Tuning a minibinder against a fungal gamma-glutamylcyclotransferase

Our target is a gamma-glutamylcyclotransferase from Pleosporales, possibly just one domain of it: MSQTPLIPPPQPGTLYFGYGSNLWLHQMAQRCPTSSYLGVARLGNYTWQINTRGYANVVPSPSTNSSSSTTTTSEPHNYSNEVYGLVYSLLPSDEQHLDINEGVPIAYVKAHLRCEFWPGTLEDRVNASEPAPESREMLVYIDHKRTSPGKPREEYVYRMNEGIRDAVALGVPEGESEPF

We start from this 63-residue minibinder: MKLTEDDLYKRAKNLYKQMKEILDNGKDDEELKKLRKEFQKVVKRIKKRGQENEKIEEDFFKR

Predicted complex (target, then binder):
Amino acid sequence: MSQTPLIPPPQPGTLYFGYGSNLWLHQMAQRCPTSSYLGVARLGNYTWQINTRGYANVVPSPSTNSSSSTTTTSEPHNYSNEVYGLVYSLLPSDEQHLDINEGVPIAYVKAHLRCEFWPGTLEDRVNASEPAPESREMLVYIDHKRTSPGKPREEYVYRMNEGIRDAVALGVPEGESEPF
Amino acid sequence: MKLTEDDLYKRAKNLYKQMKEILDNGKDDEELKKLRKEFQKVVKRIKKRGQENEKIEEDFFKR
Repeated sequence: MSQTPLIPPPQPGTLYFGYGSNLWLHQMAQRCPTSSYLGVARLGNYTWQINTRGYANVVPSPSTNSSSSTTTTSEPHNYSNEVYGLVYSLLPSDEQHLDINEGVPIAYVKAHLRCEFWPGTLEDRVNASEPAPESREMLVYIDHKRTSPGKPREEYVYRMNEGIRDAVALGVPEGESEPF
Repeated sequence: MKLTEDDLYKRAKNLYKQMKEILDNGKDDEELKKLRKEFQKVVKRIKKRGQENEKIEEDFFKR
């Protein structure tokens, strides 16, 4: 027996792309208790770094240019134009908690960027070597002020390493990246 | 009356403490929104004076 809906269908929350210590599923669940993991994503034309504040950031990738044709010593990280991370749905209260934790708009600001997206579950590793089946706009927190590389804060190292371990288990490629 | 620099920082710390307590208890989005707006105003005044930007972010915004 179907009835005319009196309540609108549930809408998914905001899609949030995490690339820092919120890759650590434990931390994310504590910060955003109504969030859900949705899969793996890739943000193109950005480069991952620890910034001078000592936390993860993404910065626009430098264009390939003719003035810098060869690197001498390469860091093993993938310096190409891509950042992999995890995708969560956020209800409005989760987003408010993240905004406070990220110091919006004082420390980080919110952007909505298109990411390639591999939907997944916590039980199934995605295969990010395959083309992404989707492309979605996602909430990304970015620090536009501290865009130079720096060293991670000591306490952040542990949380970031736990996040990397969780992300790799879910299908984020880790070929050139490594724990701190 | 014009607040001193130390008064503004103390107010920011108090507002942050209140927001953190609400977050830890998982309640009251309206009070949280109100406190957050006030906290942002106070922090903007401190930063407009060109002081303690790194200290504010170290004390309050751990990613």

The site includes a target helix bearing Gln96, His97 and Ile100, the following loop from Gly103 to Tyr108, and nearby Arg53, Tyr55, Lys145, Arg146 and Arg153. The binder meets it with two helices and a C-terminal tail. All structures here are computed, and each mutation's effect is inferred from how a model scores the interface, not measured. Every round mutates the working design, the best binder so far.

We begin with D29T and F61H. Asp29, in the binder's second helix, grazes target Ser93 and Gln96, while Phe61, in the tail, lies against target Gly103, Ile106 and Ala107. The pair is expected to hurt and is dropped. The model cannot place this binder with confidence, and either mutation could be responsible.

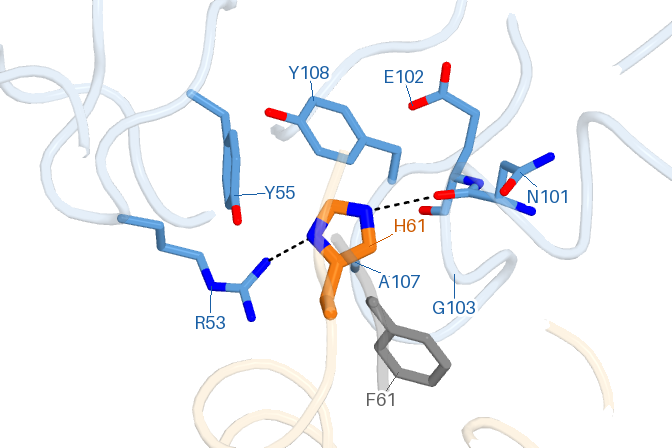
F61H near target Arg53, Gly103 and Ala107, with the old side chain gray, the new one orange and target residues blue. Only one of the repeated predictions is pictured each time, with dashes for its possible hydrogen bonds; the description keeps to bonds found in a majority of the models.

Round two tries E57L, at a tail glutamate that forms salt bridges with target Arg53, Lys145 and Arg146. The predicted effect is neutral, so Glu57 stays. Leucine keeps a backbone hydrogen bond to Arg53 and rests against it and Ala107; those salt bridges seem dispensable.

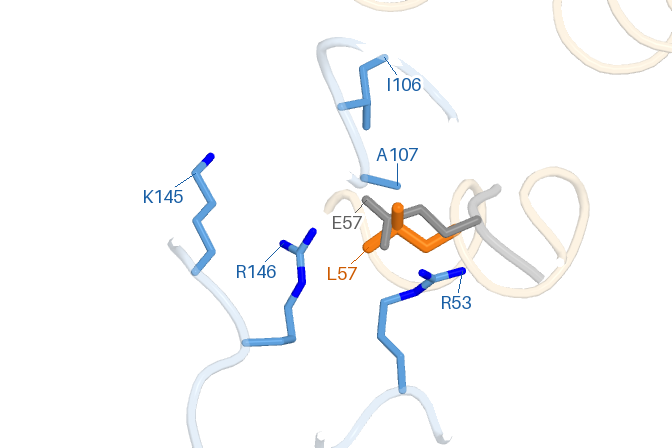
E57L beside target Arg53, Lys145 and Arg146.

Next come L23E and F61L. Leu23, in the first helix, sits against target His97 and Ile100, and Phe61 covers the target loop. This is a poorer predicted binder, with no reliable placement, and we discard it. A charge against Ile100 could be costly, but the mutations aren't separated.

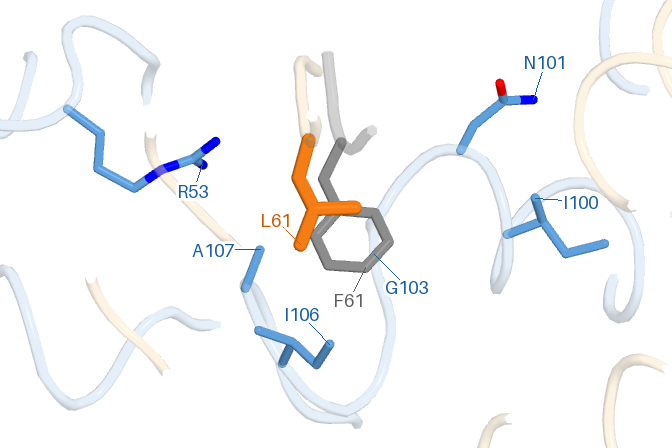
F61L near target Gly103, Ile106 and Ala107.

Round four combines E57V, K62W and R63Y. Glu57 has its salt bridges, Lys62 only brushes the target, and Arg63 hydrogen-bonds to target Tyr19 and pairs with Glu102. The score is essentially unchanged, and none is kept. Val57 loses steady contact, Trp62 leans on target Tyr55, and Tyr63 meets Tyr55, Glu102, Ala107 and Tyr108. New packing may offset the lost polar contacts.

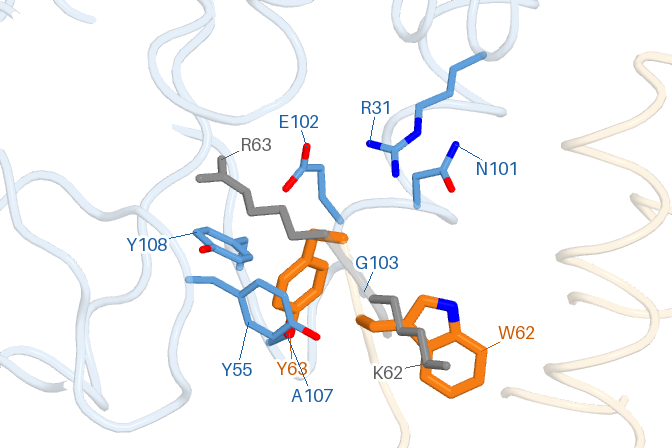
R63Y and K62W near target Tyr55, Glu102 and Tyr108.

Now F61H comes alone, replacing the ring against target Gly103, Ile106 and Ala107. It is expected to reduce affinity, so Phe61 remains. Again the binder has no dependable placement, so histidine alone could explain round one. It may be too polar for this patch.

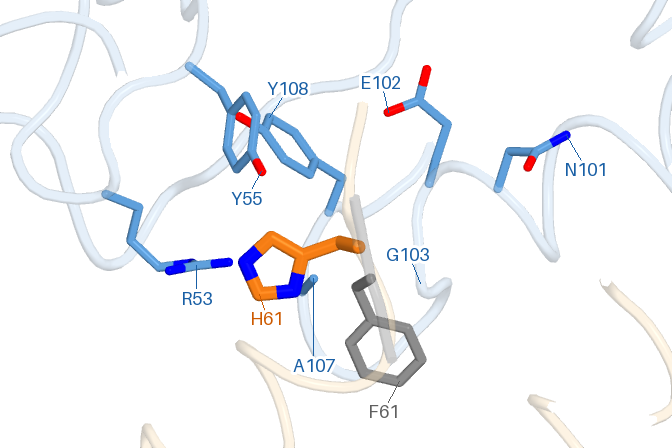
F61H near target Gly103, Ala107 and Tyr108.

Round six pairs K33A, at a second-helix lysine that skims target Gln96, with F61M, at the same phenylalanine. The result is superior by the score and becomes the working design. Ala33 hydrogen-bonds through backbone to Gln96, Met61 retains Gly103 and Ile106, and the binder's Tyr16 and Met19 gain contact with target Ile100. A flexible nonpolar side chain may let the binder settle, though credit could belong to either mutation.

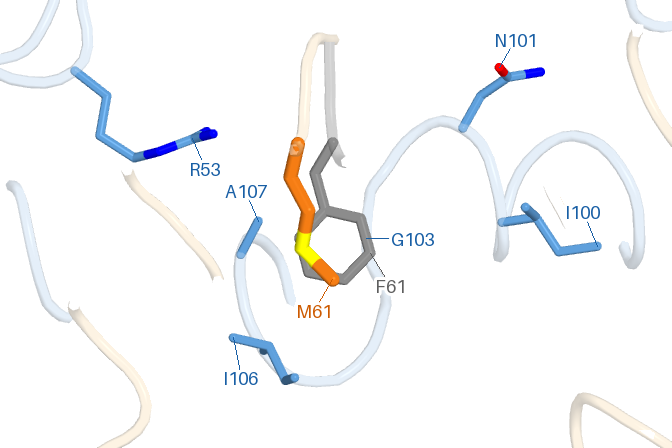
F61M beside target Gly103 and Ile106.

Then we have K27F, in the loop between the binder's helices. Lys27 touches target Pro33 and His97 and hydrogen-bonds to the backbone of Gln30. The prediction hardly moves, and lysine stays. Phenylalanine keeps the packing without the hydrogen bond, apparently an even trade.

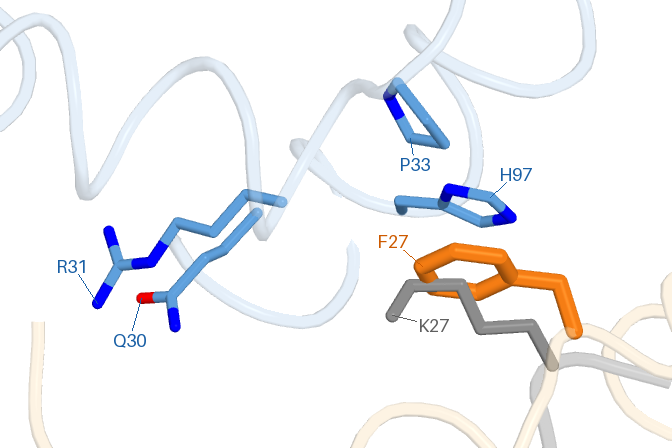
K27F near target Gln30, Pro33 and His97.

Round eight takes K27F, at that same lysine, with E58L, at a tail glutamate now only grazing target Arg153. Together they are expected to help, and both carry forward. Phe27 has no steady contact here, while Leu58 nestles against target Arg53, Ile106 and Ala107, with a backbone hydrogen bond to Arg53. Since K27F alone was neutral, leucine covering this largely nonpolar surface is the likely cause.

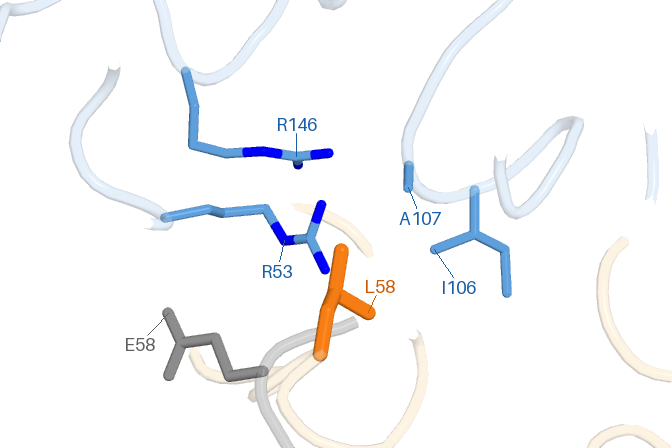
E58L beside target Arg53, Ile106 and Ala107.

Next are K20M and K62D. Lys20, in the first helix, hydrogen-bonds to target Asn101, and Lys62 lightly touches Tyr55 and Asn101. The predicted effect is negative, so both lysines stay. Met20 makes only glancing contact, although Asp62 hydrogen-bonds to Tyr55. The lost bond or an acid near target Glu102 might be the cost.

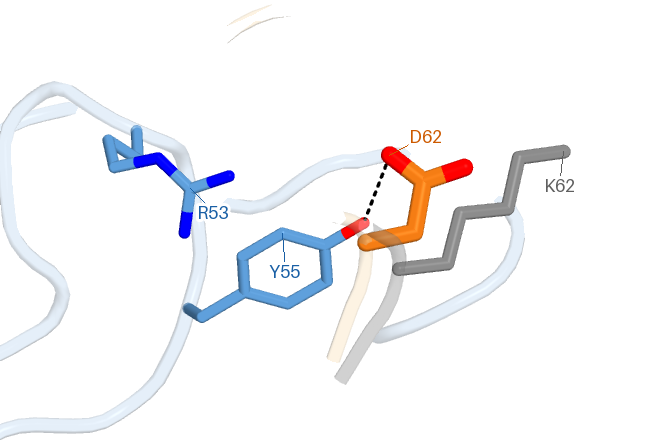
K62D near target Arg53 and Tyr55.

Round ten brings R36Y, Q40L and N53V. In the second helix, Arg36 pairs with target Asp99 and touches Gln96 and Ile100, while Gln40 has no steady partner; the tail's Asn53 rests on target Lys145. This is a far better predicted binder, and we keep all three. Tyr36 hydrogen-bonds to the backbone of target Val104, Leu40 covers Pro105, Val53 brushes Ile106, and the binder's Glu54 now pairs with Lys145. A closer match to the nonpolar loop plausibly helps, but no mutation is isolated.

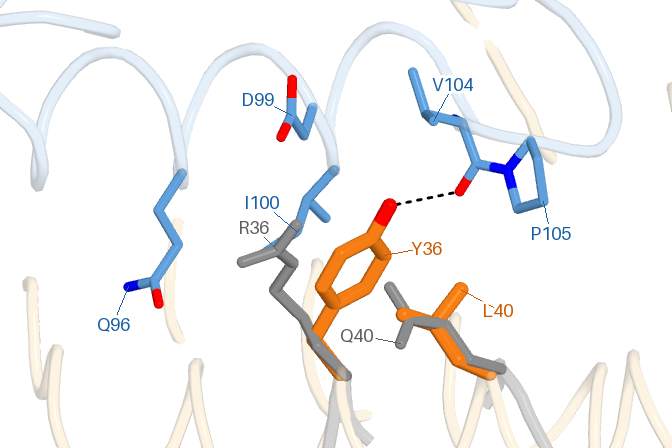
R36Y and Q40L near target Asp99, Val104 and Pro105.

With L32A we shorten a second-helix leucine that presses on target Ile100. The design is inferior by the score, and Leu32 stays. Alanine scarcely reaches Gln96 or Ile100, suggesting that this spot needs nonpolar bulk.

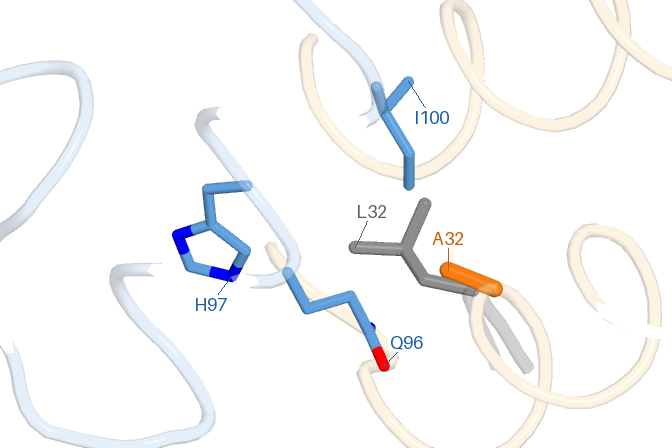
L32A beside target Gln96 and Ile100.

Round twelve is D59S, at a tail aspartate salt-bridged to target Arg153. It is expected to make little difference and isn't adopted. Serine hardly contacts Arg153, so this bridge also seems to contribute little.

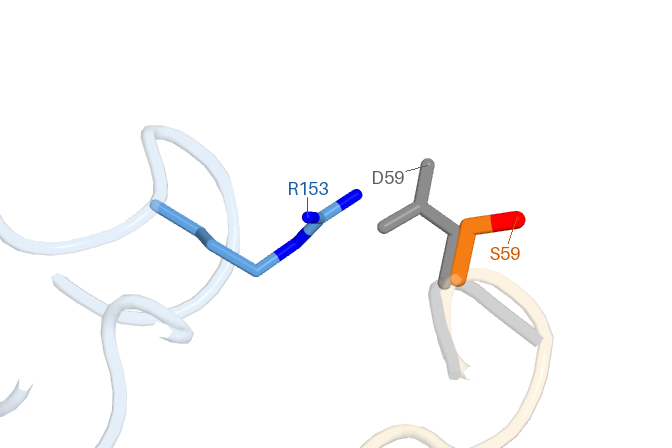
D59S beside target Arg153.

Now take L32K and L58W. Leu32 contacts target Ile100, and Leu58 contacts Arg53 and Ile106. These are expected to hurt badly, and both leucines remain. Lys32 still reaches Ile100 and hydrogen-bonds to His97, while Trp58 keeps Ile106 but loses Arg53. A charge on nonpolar surface, an oversized ring, or both may be at fault.

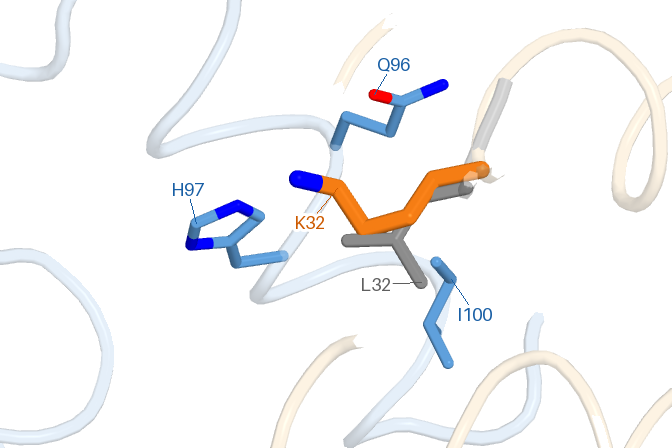
L32K near target Gln96, His97 and Ile100.

Round fourteen combines D29L and A33Y. Asp29 now hydrogen-bonds to target His97 and, through backbone, to Gln96, which Ala33 just skims. The predicted effect is strongly negative, and we drop both. Leu29 meets His97 and Tyr33 meets Gln96, but those hydrogen bonds vanish, as does packing by the binder's Tyr16, Leu40 and Ile56. The added bulk may shift the helices.

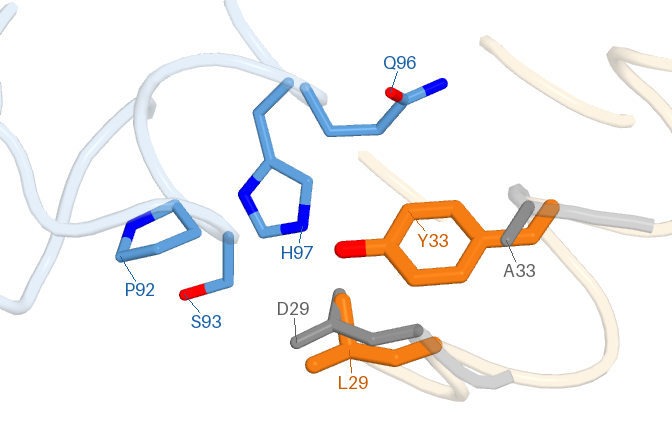
D29L and A33Y beside target Gln96 and His97.

Then comes R63F. The terminal arginine pairs with target Glu102, hydrogen-bonds to Tyr19 and the backbone of Ala56, and lies against Tyr55 and Tyr108. The mutation is expected to enhance affinity and joins the working design. Phe63 sits among target Arg53, Tyr55, Glu102, Ala107 and Tyr108, while Met61 and Lys62 gain backbone hydrogen bonds to target Tyr55 and Arg31. This tyrosine-lined pocket seems to welcome a ring, consistent with Tyr63 being tolerated earlier.

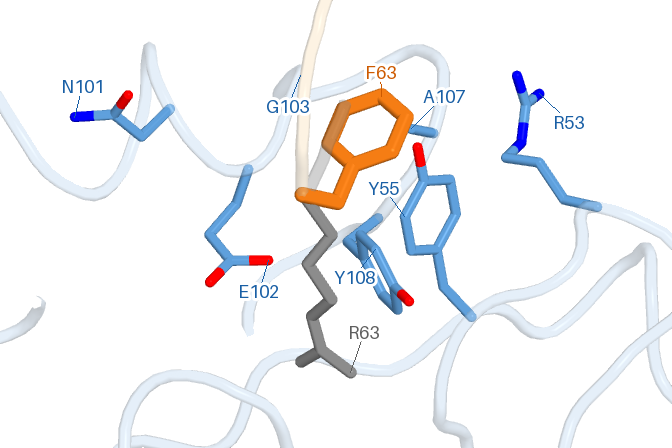
R63F among target Tyr55, Glu102 and Tyr108.

Round sixteen pairs D59G, at the aspartate bridging to target Arg153, with F63R, at the ring in that pocket. The design is far inferior by the score and is set aside. Gly59 has no steady contact, and Arg63 recovers its polar network. Undoing the previous gain probably explains part of the drop; since serine at 59 was neutral, glycine may add to it by loosening the tail.

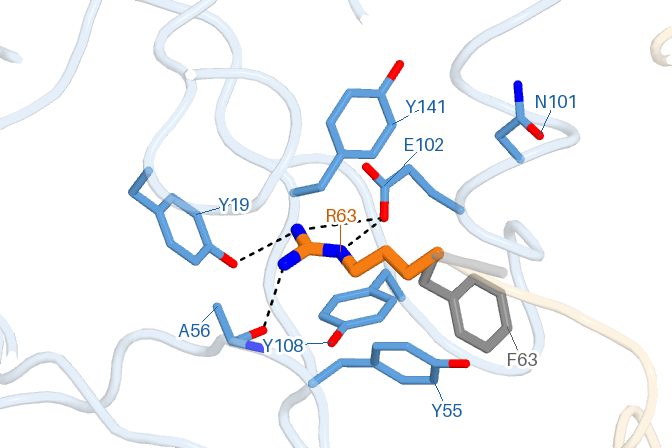
F63R among target Tyr19, Tyr55, Glu102 and Tyr108.

The best design overall comes from round fifteen, carrying K27F, K33A, R36Y, Q40L, N53V, E58L, F61M and R63F. It is a far better predicted binder than the start, with a confidently modelled interface: MKLTEDDLYKRAKNLYKQMKEILDNGFDDEELAKLYKEFLKVVKRIKKRGQEVEKIELDFMKF

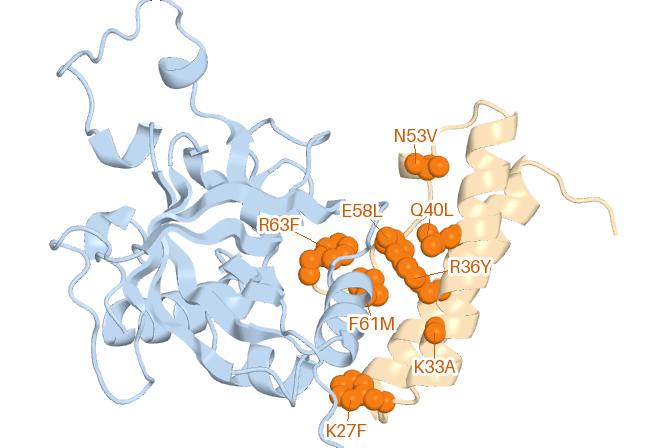
The final complex, with the target pale blue, the binder pale orange and side chains that differ from the start as orange spheres.

So what does this target want? The predictions favor nonpolar cover for its Ile100, from binder Tyr16, Met19, Leu23 and especially Leu32, and for its Pro105 and Ile106, notably from Leu40 and Leu58. They favor phenylalanine at binder position 63, in the pocket by target Tyr55 and Tyr108. With less certainty, since these positions were judged in combinations, they favor methionine at 61, tyrosine at 36 bonding to the target's backbone, and Asp29 and a small Ala33 facing target His97 and Gln96.

The salt bridges from binder positions 57 and 59 appear optional. The predictions argue against histidine at 61 and alanine at 32, and more tentatively against charges at 23 or 32, bulk at 29 and 33, tryptophan at 58, glycine at 59, and pairing Met20 with Asp62.